# Nanobody swaps against an ABM domain-containing protein

The target, an ABM domain-containing protein from Methanosarcinaceae: MTIRVVAKNQVKPEKVQEFMGLCKNLVEETLKEEGCIEYGVYQELENPEALTMLEEWKDESSLDEHLKSNHFREIFPLLSECLEKETEISICRKKL

The starting nanobody, numbered sequentially like the target: EVQLVESGGGLVQAGGSLRLSCVASGIRLSEYHAAWYRQPPGNERDWVATIGRRGPDYADSVKGRFTVSRDNAKNTLYLQMNSLEPEDTATYYCWDYGGTIWGQGTLVTVSS

Predicted complex (target, then binder):
């Protein structure tokens, strides 16, 4: 069963460009991973500072390998510096 | 209300040891990824060690000298640093995937 990750970020207005730049590199490298089914960053139409990562992974092992990857370890924590508040992360098993 | 607080830094002689702690409040430390990074003076932040569901992983520069661990009852991440070298001088930060936040850091200075 696949794993869906929804990571909702509220980005500081002055940091949105920096956040998207970091995300571009993260997405590019992540899509090369064997177990990555989907990985993208989505901006809310009415709130341009609200940016959500929608991810899908083959299994829990694939997510674990992603979280140990160089591109994750180097880039994802830098995204934290762009945030107004902590990311809301839901890690879900697909049921339907 | 969600925060990570690092402690245990200080001045130590080369060859010495320190144990760093990172206490999380307002969240539970992630079972998937809780990590230590360090920022040497005037340099960018570097990854040091991570503990996840399948155990720890380390940067090559610290492997064999540093040990990351966690105590889930205390919601605390640890970094045991042995055989310290002047190149280990940095501010050490914890980072947690579940909250995607940084702590404020604890300074480690290793004198020769």

All structures and binding changes here are computational predictions, with no measurement to confirm them.

## Tyr97Val

Tyr97Val in CDR3 is predicted to destabilize the complex greatly. The tyrosine rests against target Leu67, Phe72, Phe76 and Ile89, whereas the mutant cannot be placed reliably. Valine is probably too short to fill this hydrophobic patch.

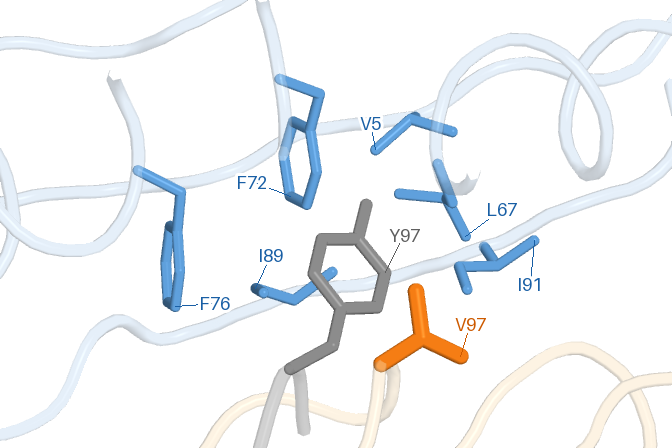
Tyr97Val near target Leu67, Phe72, Phe76 and Ile89, with the old side chain gray, the new one orange and the target blue. Here and below, any dashes link polar atoms that lie close in one sampled model; the description keeps to bonds found in a majority of the models.

## Thr50Ile and Arg53Lys

Together, the CDR2 swaps Thr50Ile and Arg53Lys are predicted to be deleterious. Thr50 only grazes target Arg73, while Ile50 leans on Lys68. Lys53 keeps the salt bridge to target Glu60 and adds a backbone hydrogen bond to Asp64. However, binder His33 shifts from target Leu67 and Phe72 toward Asp64, and binder Tyr37 loses its hydrogen bond to Arg73, which may outweigh the gains.

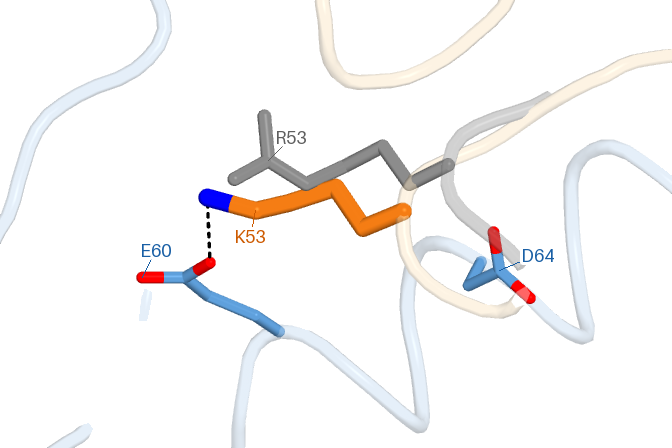
Arg53Lys with target Glu60 and Asp64.

## Gly52Leu

Gly52Leu in CDR2 is predicted to stabilize the complex substantially. Glycine makes no lasting contact, but leucine reaches target Leu67 and Lys68, plausibly covering exposed nonpolar surface on the helix. Binder Arg53 also gains a salt bridge to target Asp64, and Tyr32 a hydrogen bond to Glu60. This mutant becomes the parent sequence.

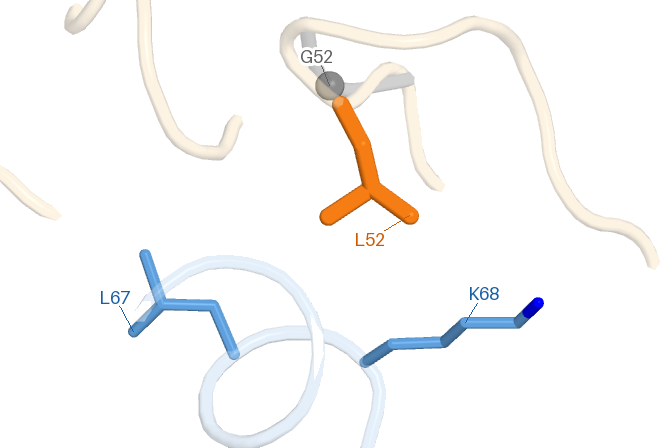
Gly52Leu with target Leu67 and Lys68.

## Asp57Glu, Trp95Phe and Tyr97Asp

Combining Asp57Glu in CDR2 with Trp95Phe and Tyr97Asp in CDR3 is predicted to be highly deleterious. In the parent sequence, Asp57 pairs with target Arg73, Trp95 covers Phe72, Phe76 and Pro77, and Tyr97 fills the neighboring patch. No dependable binding mode emerges for the mutant. A carboxylate among hydrophobic residues is a likely problem, though the swaps cannot be separated.

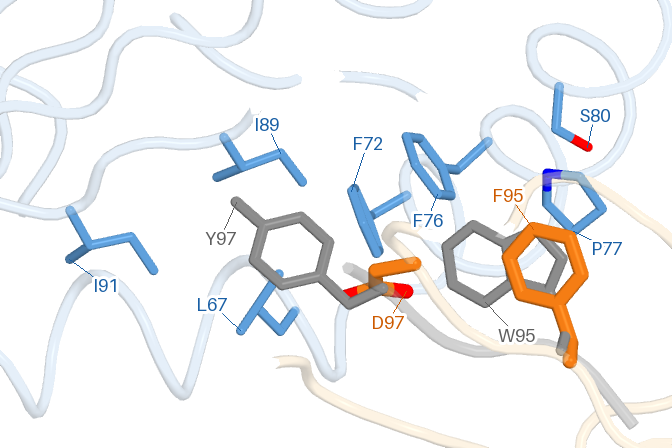
Tyr97Asp and Trp95Phe near target Leu67, Phe72, Phe76, Pro77 and Ile89.

## Gly98Glu

With Gly98Glu in CDR3, the complex is predicted to be strongly destabilized. Glycine just brushes target Thr87 and Ile89, and the mutant's placement is uncertain. Those sparse contacts do not explain the result.

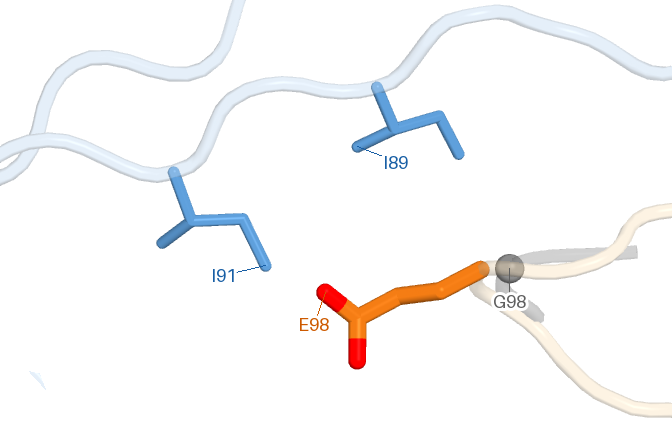
Gly98Glu near target Ile89 and Ile91.

## Arg53Asp

The CDR2 swap Arg53Asp is predicted to be severely deleterious. Arginine forms salt bridges with target Glu60 and Asp64, while the mutant finds no convincing fit. Aspartate would presumably be repelled by this acidic pair.

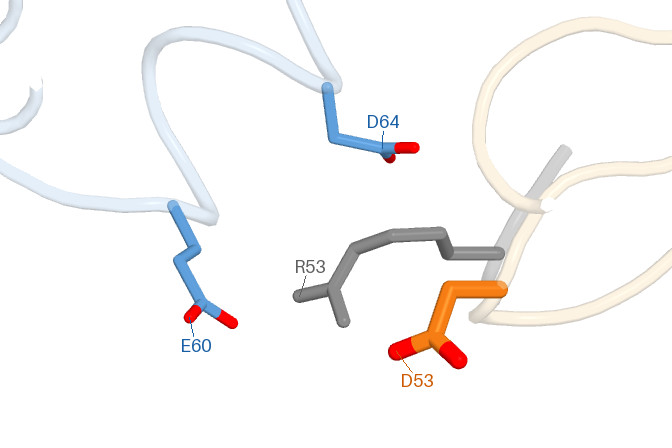
Arg53Asp near target Glu60 and Asp64.

## Tyr32Thr, Leu52Ala and Thr100Glu

Tyr32Thr in CDR1, Leu52Ala in CDR2 and Thr100Glu in CDR3 are jointly predicted to destabilize the complex sharply. Originally, Tyr32 lies against target Leu63, Leu67 and Ile91, Leu52 against Leu67 and Lys68, and Thr100 against Leu83 and Thr87. The mutant's orientation is unresolved. Lost hydrophobic bulk and the added charge could both contribute.

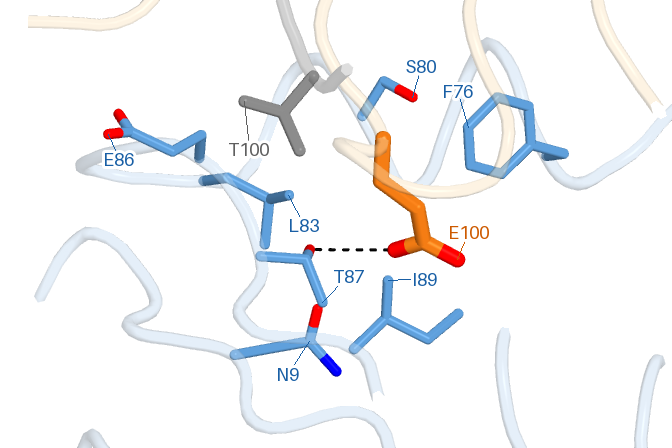
Thr100Glu near target Phe76, Ser80, Leu83, Glu86 and Thr87.

## Thr100Arg

Thr100Arg in CDR3 is predicted to be neutral. Arginine trades threonine's contact with target Leu83 for Phe76, keeps Thr87, and adds a salt bridge to Glu55 and a backbone hydrogen bond to Ser80. Binder Trp95 meanwhile loses target Pro77, and Tyr97 loses Phe76, so gains and losses may cancel. The parent sequence keeps threonine.

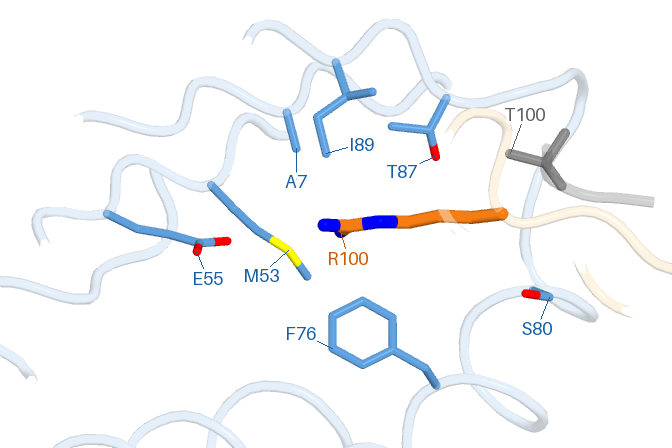
Thr100Arg with target Glu55, Phe76, Ser80 and Thr87.

## Arg53Tyr, Asp57Glu and Tyr97Leu

The mutant carrying Arg53Tyr and Asp57Glu in CDR2 and Tyr97Leu in CDR3 is predicted to destabilize the complex markedly. It has no trustworthy modelled interface. The swaps remove the positive charge facing target Glu60 and Asp64, lengthen the partner of Arg73, and take the aromatic ring away from Phe72 and Phe76. Any of these could matter.

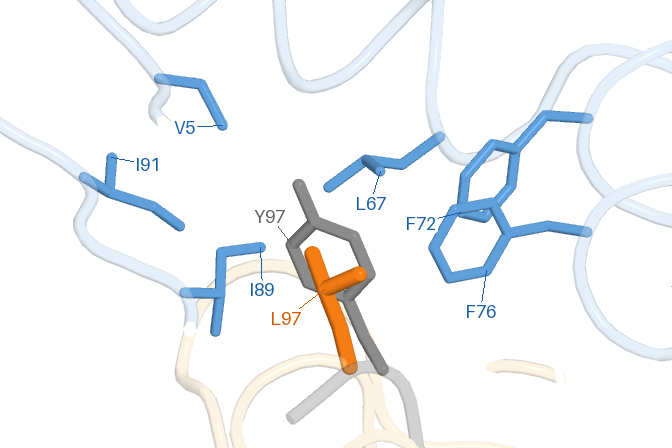
Tyr97Leu near target Leu67, Phe72, Phe76 and Ile89.

## Arg54Ser, Tyr97Trp and Thr100Asn

Arg54Ser in CDR2, with Tyr97Trp and Thr100Asn in CDR3, is predicted to be beneficial. Ser54 hydrogen-bonds to target Asp64, replacing arginine's salt bridge there and its contact with Ser61. Trp97 retains tyrosine's partners and extends to target Val5, Leu63 and Ile91. Asn100 leaves target Leu83 and Thr87 to hydrogen-bond with the Phe76 backbone and, through its own backbone, Ser80.

Fuller coverage of the hydrophobic patch is a plausible explanation, but no swap is tested alone. All three enter the parent sequence.

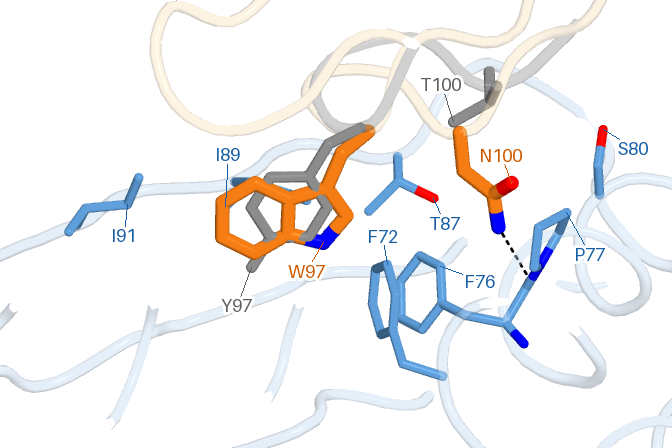
Tyr97Trp and Thr100Asn with target Phe72, Phe76, Ser80, Ile89 and Ile91.

## His33Ala and Gly98Glu

Pairing His33Ala in CDR1 with Gly98Glu in CDR3 is predicted to stabilize the complex. Alanine gives up histidine's contact with target Phe72 and its hydrogen bond to the Leu67 backbone, only skimming that leucine. Glu98 lies along target Ile89 and Ile91, presumably using its methylene groups, and binder Ser54 gains a backbone hydrogen bond to Asp64.

Gly98Glu alone was predicted to be very deleterious earlier, so its effect seems to depend on context, perhaps Ala33 or Trp97. Both swaps are carried forward.

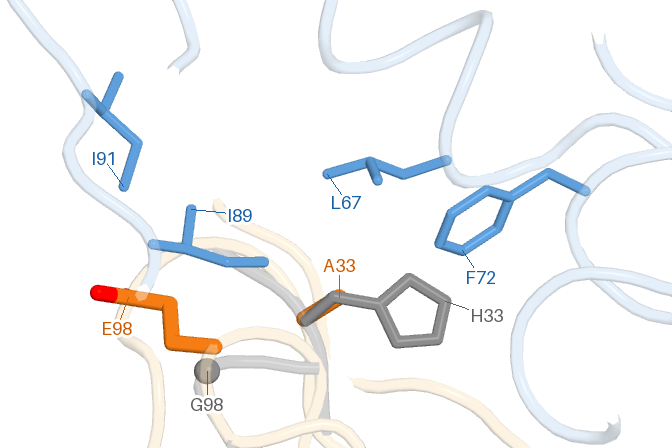
Gly98Glu and His33Ala with target Leu67, Phe72, Ile89 and Ile91.

## Trp95Val and Gly99Asp

The CDR3 pair Trp95Val and Gly99Asp is predicted to be strongly deleterious. Valine keeps target Phe76 but loses tryptophan's reach to Phe72 and Pro77, and binder Trp97 slips off Val5. Asp99 preserves glycine's main-chain hydrogen bond to target Thr87. Lost aromatic packing is a likely cost, although the new charge may also contribute.

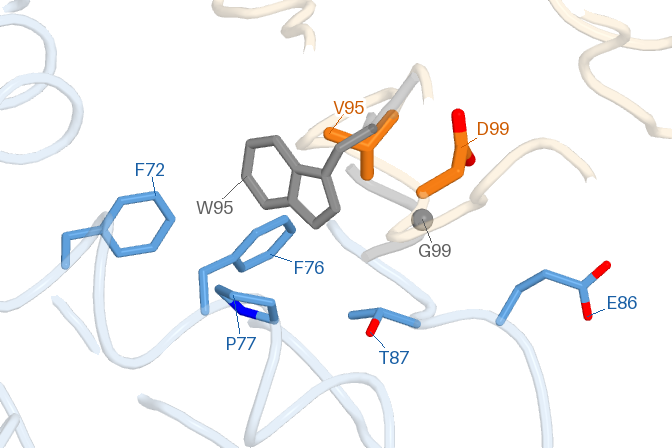
Trp95Val and Gly99Asp with target Phe72, Phe76, Pro77, Glu86 and Thr87.

## Asp57Glu, Glu98Asp and Gly99Asp

Asp57Glu in CDR2 plus Glu98Asp and Gly99Asp in CDR3 is predicted to destabilize the complex considerably. Glu57 switches its salt bridge from target Arg73 to Lys68. The shorter Asp98 makes only glancing contact with target Ile89 and Ile91. Asp99 keeps the backbone bond to target Thr87 but sits against Glu86, where like charges may repel. Their individual shares are unknown.

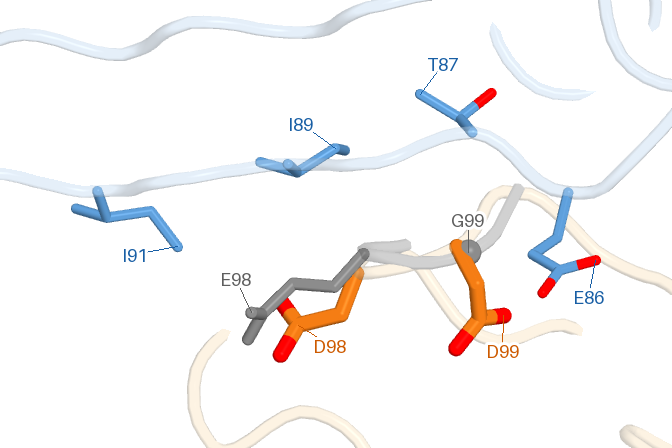
Glu98Asp and Gly99Asp with target Glu86, Thr87, Ile89 and Ile91.

## Ala33Leu

Ala33Leu in CDR1 is predicted to be deleterious. Leucine meets target Leu67 and Phe72, which alanine hardly reaches, but binder Tyr32 loses Leu63, Leu52 loses Asp64, and Arg53 loses its salt bridge to Glu60. Extra bulk here may displace the neighboring anchors.

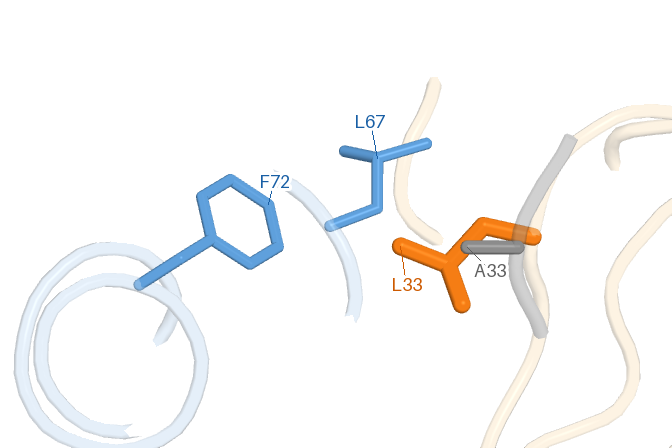
Ala33Leu with target Leu67 and Phe72.

## Tyr32Leu

Another CDR1 swap, Tyr32Leu, is predicted to destabilize the complex. Tyrosine spans target Leu63 and Ile91, whereas leucine reaches only Ile91, and binder Arg53 again parts from Glu60. Leucine probably lacks the length to bridge helix and strand.

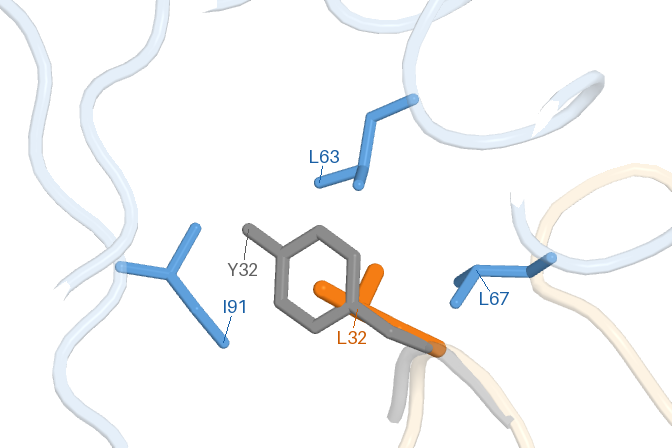
Tyr32Leu with target Leu63, Leu67 and Ile91.

## Asn100Ser and Ile101Pro

In CDR3, Asn100Ser with Ile101Pro is predicted to be very deleterious. Asparagine's hydrogen bonds to target Phe76 and Ser80 disappear, as does isoleucine's packing against Glu86, which both new residues merely graze. Binder Glu98 also loses target Ile91. Proline may distort the loop, or serine may be too short.

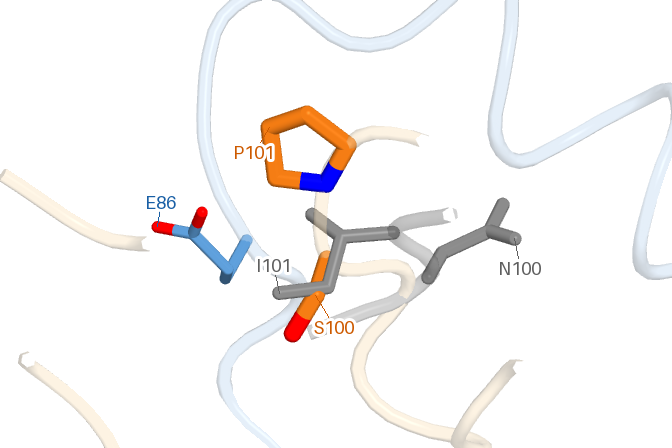
Asn100Ser and Ile101Pro near target Glu86, with the old binder overlaid on the new pose.

## Tyr32Trp and Gly99Asn

Tyr32Trp in CDR1 with Gly99Asn in CDR3 is predicted to destabilize the complex. Tryptophan adds target Glu60 and Leu67 to tyrosine's contacts, and Asn99 keeps the backbone bond to Thr87. Yet binder Glu98 loses target Ile89, and Asn100 loses its hydrogen bond to Ser80. Either swap might unsettle CDR3.

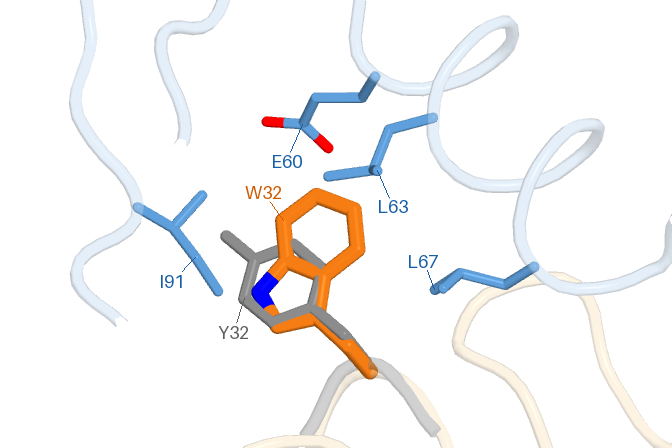
Tyr32Trp with target Glu60, Leu63, Leu67 and Ile91.

## The final design

The best design carries His33Ala, Gly52Leu, Arg54Ser, Tyr97Trp, Gly98Glu and Thr100Asn. Its interface is modelled with confidence, and it is predicted to form a much more stable complex than the starting nanobody.

Its sequence: EVQLVESGGGLVQAGGSLRLSCVASGIRLSEYAAAWYRQPPGNERDWVATILRSGPDYADSVKGRFTVSRDNAKNTLYLQMNSLEPEDTATYYCWDWEGNIWGQGTLVTVSS

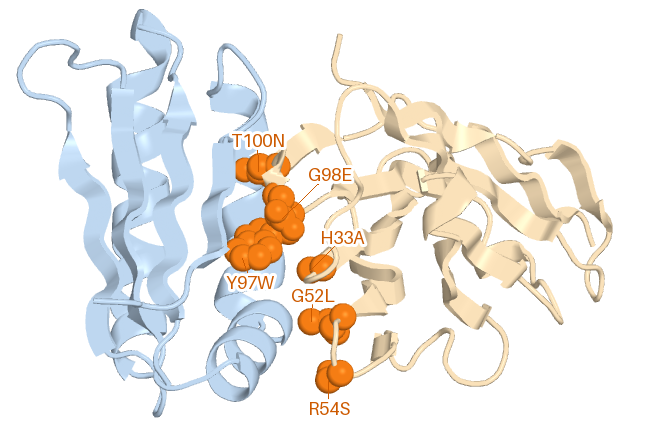
The final complex, with the target pale blue, the binder pale orange and side chains that differ from the start as orange spheres.

## What this target wants

The predictions favor large aromatics in CDR3: binder Trp97 in the hydrophobic patch between the target's helices and strands, and Trp95 over Phe72, Phe76 and Pro77. Around them, they favor Leu52 against target Leu67 and Lys68, Tyr32 across Leu63 and Ile91, and a small residue at binder position 33.

At the rim, the favored design pairs binder Arg53 with target Glu60 and Asp57 with Arg73, while Ser54, Gly99 and Asn100 supply hydrogen bonds. Binder Glu98 suits target Ile89 and Ile91, but only in the later background.

The predictions argue against shrinking binder position 97 or 32, placing an acid at 53, or putting leucine at 33. Shrinking Trp95, lengthening Asp57, replacing Gly99 and putting proline at 101 also look unfavorable, though each appears only alongside other swaps. An added contact seems to help chiefly when the existing anchors stay in place.